Target (NADH-quinone oxidoreductase subunit C, Bacteroidota/Chlorobiota group): MNNEELKQKINTLTDKAEFSEEGSEFLNVIIPPEALHSLASSLKFDNDTKFDFLFCLSGVDWITHLMTVYHLTSTELKHTLVLKVKIHDRENPEVDTVCDLWRTAEFHEREVYDLFGIKFRNHPDLRRILLDDDWKGFPLRKDYKDEVNIVEF
Starting binder (a nanobody): QVQLQESGGGLEQPGGSLRLSCATSGVDFGIQIMGWYRQAPGKQRELVATFLLSGQIYYADFVEGRFTISRDNAKNTVYLQMNGLRPEDTAVYYCHAIVMYFDDGRPDHYWGQGTQVTVSS

In silico complex, binder last:
């Protein structure tokens, strides 16, 4: 499918999508957290979409909100989209895991949790992977201050 | 068997430069997170810089733009360019890799033996 065909298809799968192609070759789909797992499951298994490959999962801090960003491609149908989840709750940011759909998400989600503090509901082992378990705060957040973890000599 | 070999450490003056290298062997095609940690005498080991799975790069705040991580995938080598060296950068620098395979789902952590960086005071 091209971007317009994908946009029309996604509108049949959910009523919660916003769309953008701003500065991107690929269709960008923006959803609230509650729509993530249902839409992701449909994108993977629907015969017209077959998004079998998650090749990038990242966090973003826009100050006003956090975001998780999923780059999905179909290896069979040769189309790609960017799925974005807008998270307004900066104090307890949370989305559903998608590691039941794409196993590579398990470690991407731990990386995003470690650095942004976004929790992934139903993740089988959500814990830090880069920083020490006792590290305070999330260093890729815009409001991060490393006043607690610095050891001066 | 995965092996990490650091090189490029040594003695330097304040404001000087060093380039650390980490060569990786024994890894077939797998998902890798590679980066650098350091440990100063009497301190805990701390993350310096790493590539992320997303393709983003993380730098610790103390780097303050002085260090640059890079990689050469053809040589399976990760570099740390260290500029503007300060006495507080004195530490053993460790190459670190997390290796993940799609079918296993379990990450394995690997460490090099370390390379000493000393910046005179």
């Amino acid at each position: 499918m091209n971007n317009e065909e994908l946009k029309q298809k996604i509108n049949t799968l959910t009523d919660k999508a916003e769309f953008s192609e701003e500065g991107s070759e690929f269709l960008n789909v923006i959803i609230p957290p509650e729509a993530l797992h249902s839409l992701a499951s449909s994108l993977k298994f629907d015969n017209d979409t077959k998004f079998d490959f998650l090749f990038c999962l990242s966090g973003v801090d826009w100050i006003t909100h956090l975001m998780t960003v999923y780059h999905l491609t179909s290896t069979e149908l040769k189309h790609t989209l960017v799925l974005k989840v807008k998270i307004h709750d900066r104090e307890n940011p949370e989305v559903d895991t998608v590691c039941d759909l794409w196993r590579t998400a398990e470690f991407h989600e731990r990386e995003v949790y470690d650095l942004f503090g976004i929790k992934f509901r139903n993740h089988p082992d959500l814990r830090r992977i880069l920083l020490d378990d006792d590290w305070k705060g999330f260093p890729l957040r815009k409001d991060y201050k490393d006043e607690v973890n610095i050891v001066e000599f | 068997q995965v092996q990490l070999q650091e090189s490029g450490g040594g003695l330097e003056q304040p404001g000087g430069s060093l380039r650390l290298s980490c060569a990786t062997s024994g890894v077939d095609f797998g998902i890798q997170i590679m980066g650098w940690y350091r440990q100063a005498p009497g301190k805990q080991r701390e993350l310096v810089a790493t590539f992320l799975l997303s393709g983003q790069i993380y730098y610790a705040d103390f780097v303050e733009g002085r260090f640059t991580i890079s990689r050469d995938n053809a040589k399976n080598t990760v570099y740390l360019q260290m500029n503007g060296l300060r006495p507080e950068d004195t530490a053993v620098y460790y190459c670190h890799a997390i290796v993940m395979y799609f079918d296993d789902g379990r990450p394995d952590h690997y460490w090099g033996q370390g390379t000493q960086v000393t910046v005179s005071s």

Residues were numbered sequentially along each chain. No binding was measured: both the structures and the verdicts on each mutant came from computation, with binding judged by how the predicted interface scored.

The modelled site centered on a target helix carrying R103, T104, F107, H108, R110 and E111, flanked by loops with I129, L130, L131, P139 and L140. In the binder's CDR2, L52 packed on the target's E111 and L115, L53 on F107, H108 and E111, and Y58 on P139 and L140. In CDR3, I98 lay against I129, while M100 and P107 met F107. I31 in CDR1 packed on T104. From the framework, Y37 hydrogen-bonded to the backbone of L130 and L47 packed on L131.

## Mutant 1: S54F + F102Y + P107Y

S54, in CDR2, only brushed the target's C56, L57, S58 and E111. In CDR3, F102 had no steady contact and P107 packed on F107. All three positions received an aromatic ring.

The mutant scored far below the starting design, which remained the best design so far. No reliable pose emerged, so there were no new contacts to read. The added bulk at 54 and 107 may have been hard to fit, but the mutations were not separated.

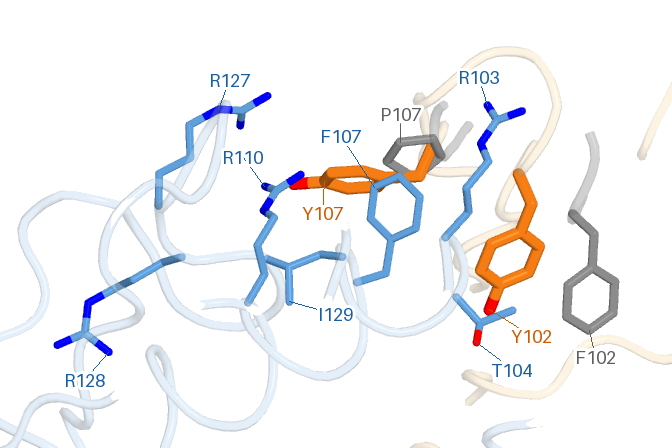
P107Y and F102Y laid onto the earlier design's pose, with old side chains in gray, new ones in orange and target residues, including F107, R110 and I129, in blue. These views use one predicted model apiece and draw its polar contacts as dashes; a bond that most other predictions lack is treated as absent in the text.

## Mutant 2: M100W + F102L

Both mutations were in CDR3. M100 packed on the target's F107; F102 still lacked a steady partner.

Predicted binding was improved, and this mutant became the best design so far. W100 packed on the target's R103, T104 and F107. L102 packed on T104, and its backbone hydrogen-bonded to R103. I31 now reached F107, and D61 touched D146. The wider contact with the helix probably helped, though the pair's shares cannot be split.

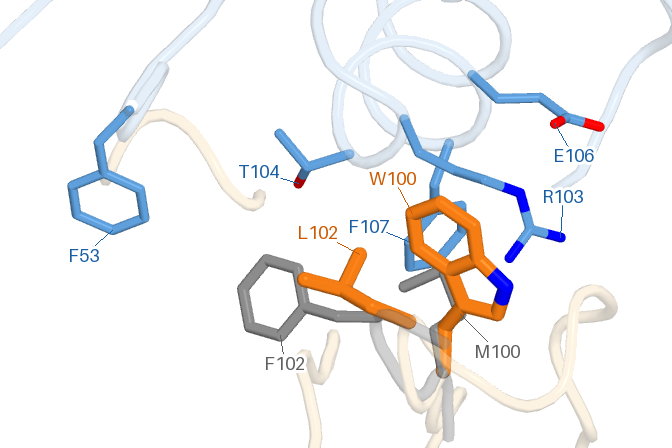
M100W and F102L beside the target's R103, T104, E106 and F107.

## Mutant 3: L52F + G105I

L52, in CDR2, packed on the target's E111 and L115. G105, in CDR3, lightly touched R103 and E106. Both mutations added bulk.

The score fell far below that of the best design so far, which was kept. Again the prediction settled on no trustworthy pose. Crowding is a possible cause, at either position or both.

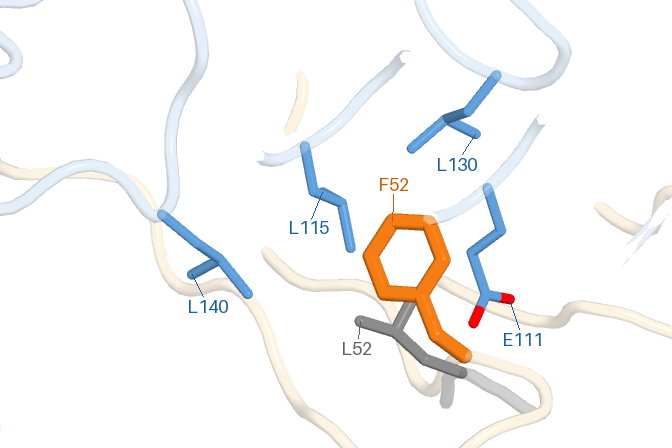
L52F near the target's E111, L115, L130 and L140.

## Mutant 4: I31M + I98L + G105Q

I31 in CDR1 now packed on the target's F107, and I98 in CDR3 on F107 and I129. G105 still only grazed R103 and E106.

Predicted binding was essentially unchanged, so the best design so far stayed in place. M31 lost its steady contact, L98 kept only I129, and Q105 packed on R103. Elsewhere, I33 let go of F107 and T50 of L130, while D61 no longer sat near the like-charged D146. These gains and losses may have roughly cancelled.

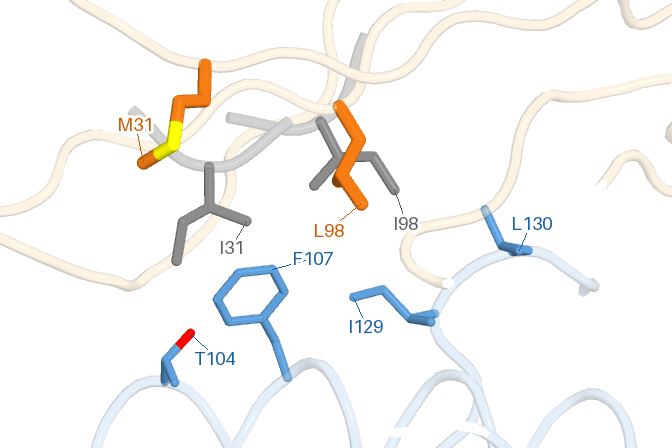
I98L and I31M near the target's T104, F107, I129 and L130.

## Mutant 5: L52G + L53E

These CDR2 neighbors both packed on the target helix: L52 on E111 and L115, L53 on F107, H108 and E111. The backbone of L53 also hydrogen-bonded to E111.

This mutant was predicted to diminish binding severely, and the best design so far was retained. It gave no dependable pose. Losing greasy surface while placing a negative charge near the target's E111 would plausibly hurt, but the two effects were not isolated.

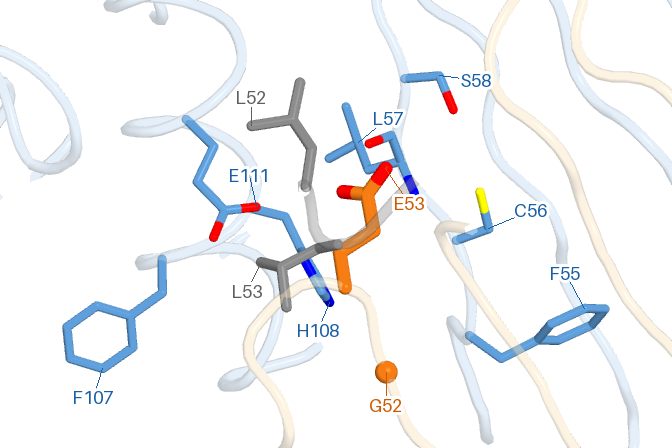
L53E and L52G near the target's F107, H108 and E111.

## Mutant 6: R106T

R106, in CDR3, sat close to the target's R127, a pairing of like charges. Threonine removed the binder's charge.

Predicted binding was nevertheless reduced, and the best design so far stood. T106 just grazed the target's F107, while I31, I33 and L53 all lost their packing there. That loss fits the lower score, but the contacts do not explain how a mutation at 106 caused it.

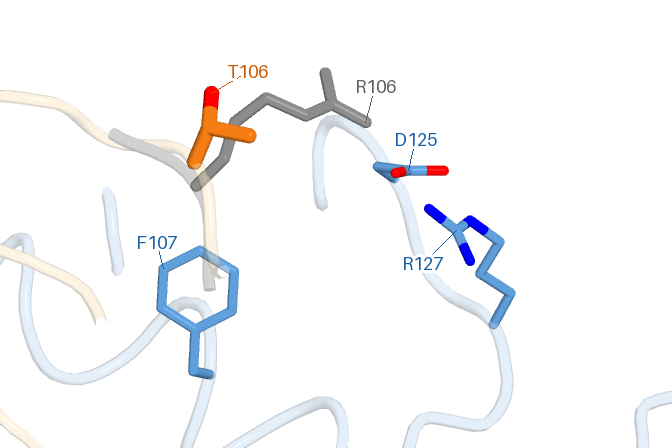
R106T near the target's F107, D125 and R127.

## Mutant 7: I31L + D104V

I31 packed on the target's F107. D104, in CDR3, made only slight contact with R103.

The score came out level with that of the best design so far, which was not replaced. L31 still packed on F107, V104 still only touched R103, and W100 gained contact with E106. Isoleucine and leucine are similar in size and greasiness, which may be why the change at 31 mattered little.

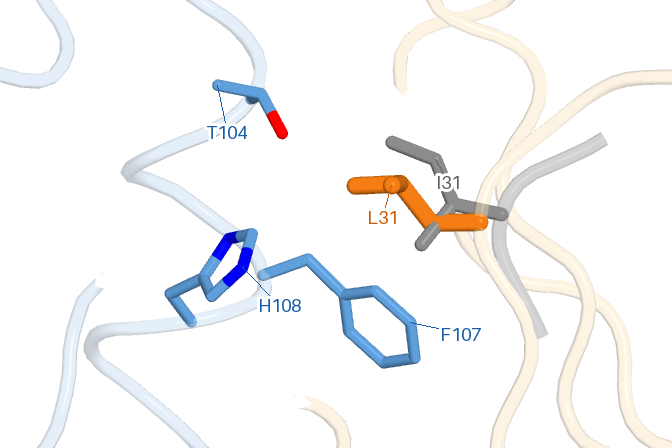
I31L near the target's T104, F107 and H108.

## Mutant 8: D103E + G105S + P107E

All three were CDR3 mutations. D103 lightly touched the target's R103, G105 grazed R103 and E106, and P107 packed on F107 and I129.

The mutant scored above its predecessor and became the best design so far. E107 kept its packing on F107 and formed salt bridges with R110 and R127; S105 hydrogen-bonded to R103 and E106. E103 still made only slight contact. These gains came despite I31 losing F107 and W100 losing R103 and T104. A negative charge near two arginines is the likeliest benefit, though the three mutations arrived together.

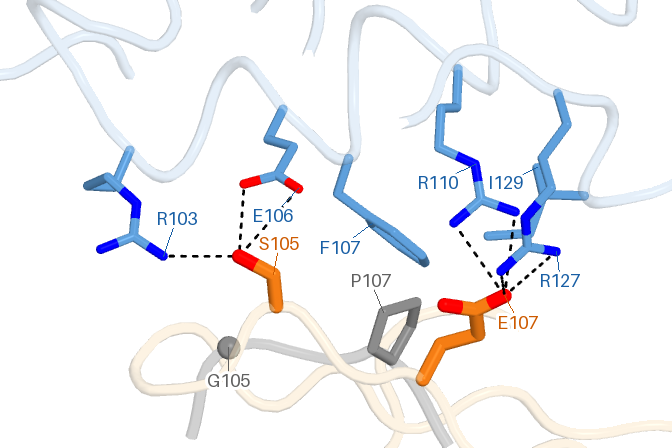
P107E and G105S near the target's R103, E106, F107, R110 and R127.

## Mutant 9: Y58F + I98H

Y58, in CDR2, packed on the target's P139 and L140; I98 packed on I129. One mutation removed a hydroxyl, and the other replaced a greasy side chain with a more polar one.

Predicted binding was reduced, leaving the best design so far as it was. F58 packed on L115, L130 and P139, and H98 still met I129. L47 shifted from L131 to L130, and S105 lost its hydrogen bond to E106. Histidine may suit greasy I129 less well, but Y58F could also have contributed.

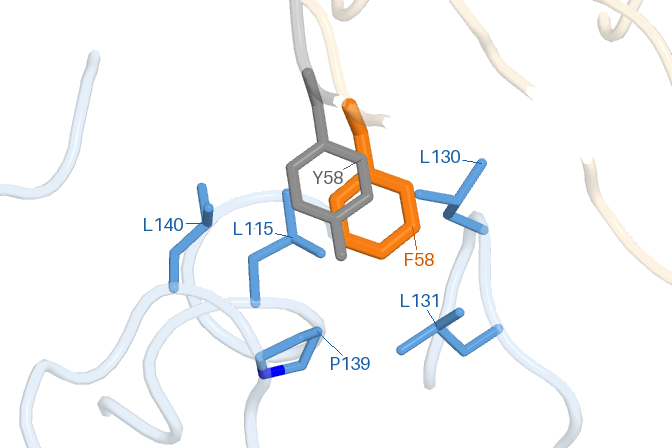
Y58F near the target's L115, L130, L131, P139 and L140.

## Mutant 10: W100V

W100 now packed on the target's E106 and F107. Valine was much smaller, but still greasy.

This single mutation was predicted to boost binding, making the mutant the best design so far. V100 kept F107 and gave up E106, while L102 gained packing on F107. The smaller side chain may have left room for L102 there.

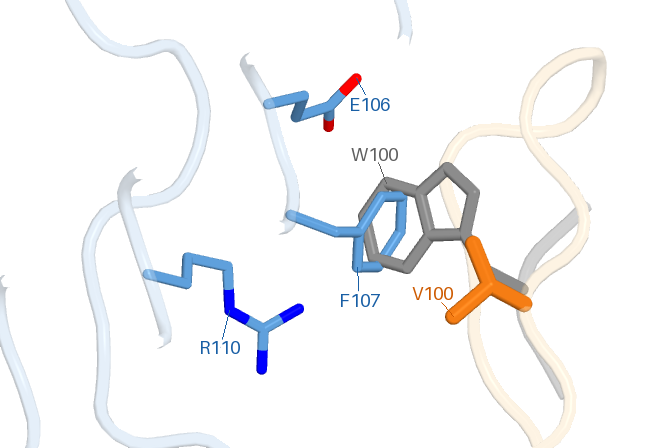
W100V near the target's E106, F107 and R110.

## Mutant 11: Y58F + E107P

Y58 packed on the target's P139 and L140. E107 packed on F107 and held salt bridges with R110 and R127.

The score dropped far below that of the best design so far, which was carried forward. F58 kept both its contacts, and P107 kept F107 but lost the salt bridges. In the framework, Q44 lost its hydrogen bond to D132, and both Q44 and E46 came away from W135. Losing the charge opposite two arginines probably contributed, although the mutations were paired.

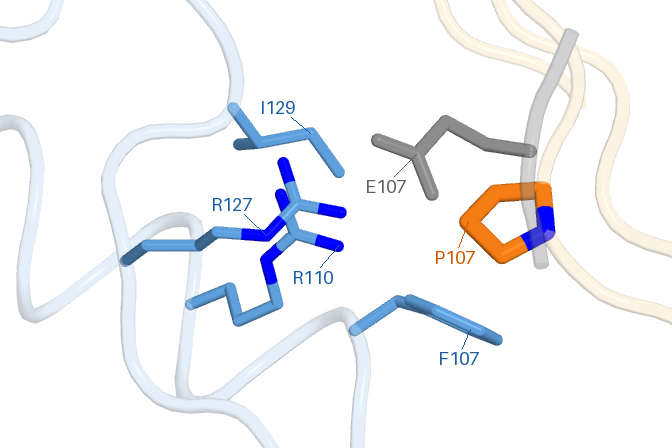
E107P near the target's F107, R110, R127 and I129.

## Mutant 12: I33L + L53E

I33, in CDR1, lightly touched the target's E111, I129 and L130. L53 packed on F107, H108 and E111, with its backbone hydrogen bond to E111.

Predicted binding was greatly reduced, and the best design so far held. L33 lost only its light touch on I129. E53 kept H108 and the backbone hydrogen bond, but no longer packed on F107 or E111. A negative side chain beside the target's negative E111 is a plausible problem, though I33L came with it.

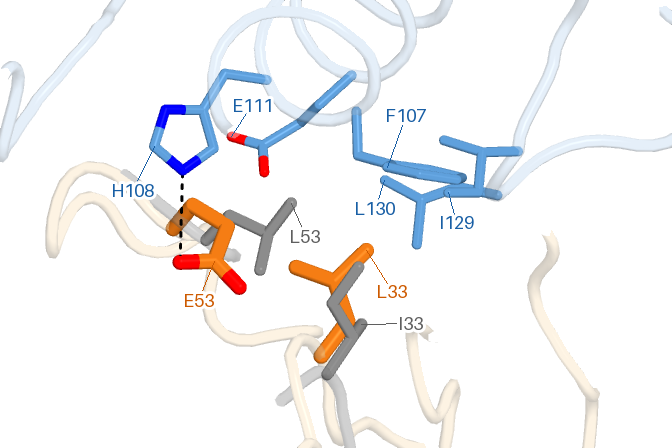
L53E and I33L near the target's F107, H108, E111, I129 and L130.

## Mutant 13: Q56R

Q56, in CDR2, merely grazed the target's S58. Arginine added length and positive charge.

Predicted binding was unchanged, so the best design so far remained. R56 grazed G59 instead, and H109 gained packing on I129. Position 56 probably mattered little because neither side chain made firm contact.

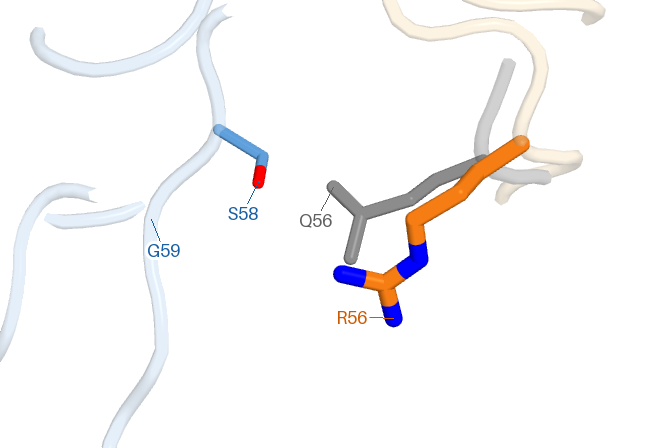
Q56R near the target's S58 and G59.

## Mutant 14: I31L + M34L

By this stage neither CDR1 residue had a steady target contact. Both mutations exchanged one greasy side chain for another.

The mutant scored about the same as the best design so far, which was kept. Neither leucine gained a steady contact, consistent with the flat result.

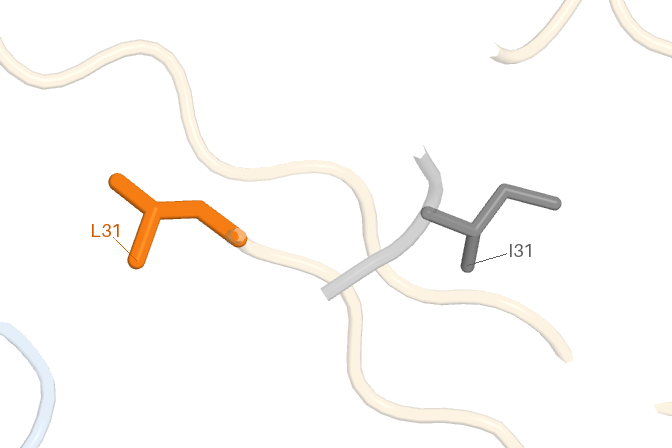
I31L, with the old binder laid onto the new pose and no target residue close enough to be drawn.

## Mutant 15: L53N + S54N

L53 packed on the target's F107, H108 and E111, its backbone bonded to E111. S54 lightly touched C56, L57, S58, H108 and E111. Both became asparagine.

The score landed below that of the best design so far, which was retained. N53 hydrogen-bonded to and packed on H108, and kept the backbone bond, but lost its packing on F107 and E111. N54 packed on C56 and hydrogen-bonded to the backbone of L57. The new polar contacts apparently did not repay the lost greasy packing.

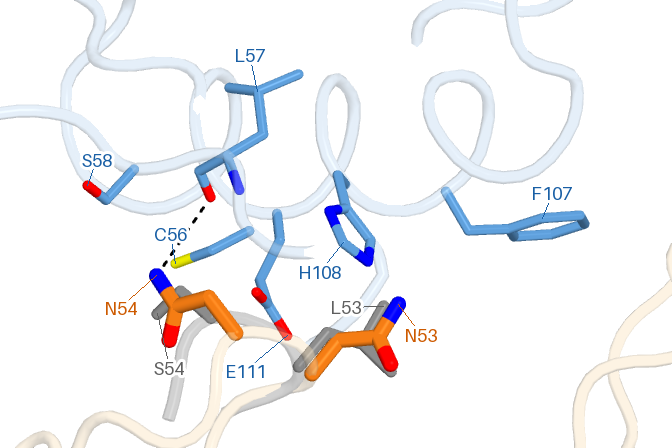
L53N and S54N near the target's C56, L57, F107, H108 and E111.

## Mutant 16: I33V + L53M

I33 made light contact with the target's E111, I129 and L130, while L53 kept its packing and backbone bond. Both replacements were greasy.

Predicted binding was unchanged, and the best design so far was not displaced. M53 preserved every contact of L53. V33 lost its touch on I129, and T50 lost L130. Methionine probably served because it is also greasy and can cover similar surface.

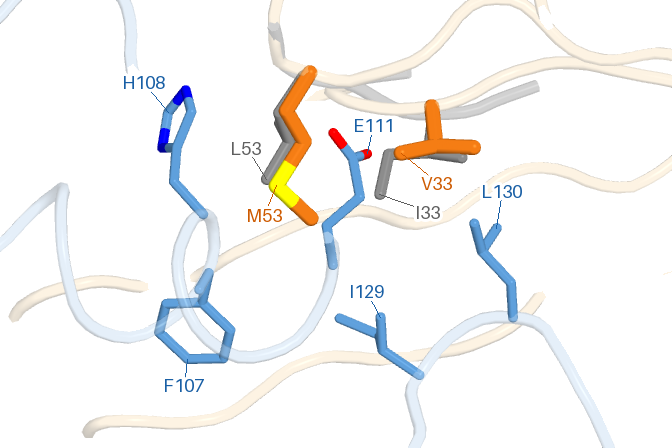
L53M and I33V near the target's F107, H108, E111, I129 and L130.

## The final design

The overall best was the W100V mutant. It differed from the start by M100V, F102L, D103E, G105S and P107E, and scored far above it.

Final binder: QVQLQESGGGLEQPGGSLRLSCATSGVDFGIQIMGWYRQAPGKQRELVATFLLSGQIYYADFVEGRFTISRDNAKNTVYLQMNGLRPEDTAVYYCHAIVVYLEDSREDHYWGQGTQVTVSS

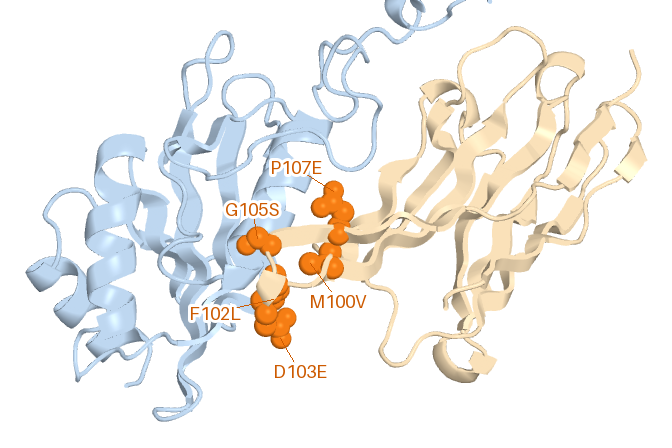
The whole final complex, with the target in pale blue, the binder in pale orange and the side chains that differ from the start as orange spheres.

## What this target wants from a binder

The predictions favor a greasy CDR2 surface against the target helix. At 53, leucine or methionine suited F107, H108 and E111; glutamate and asparagine appeared only in weaker-scoring mutants, always with a partner mutation. Leucine is the safer choice at 52, since phenylalanine and glycine both appeared in failed pairs. Tyrosine is likewise the cautious choice at 58.

In CDR3, a compact greasy residue at 100 is favored: valine beat tryptophan on its own. Leucine at 102 fits alongside it, reaching T104 and F107. Position 98 should stay greasy to meet I129. Glutamate at 107 suits the target's R110 and R127, while serine at 105 can hydrogen-bond to E106, though both arrived in the same mutant. R106 is worth keeping, as its replacement by threonine alone lowered the score.

Positions 31 and 56 look tolerant of the changes tried. The framework contacts of Y37, Q44 and L47 were never mutated, so their importance remains untested. Above all, the predictions advise against negative charge near E111, loss of greasy cover over F107, and bulky additions in tight spots. Whether the final design truly binds is unknown.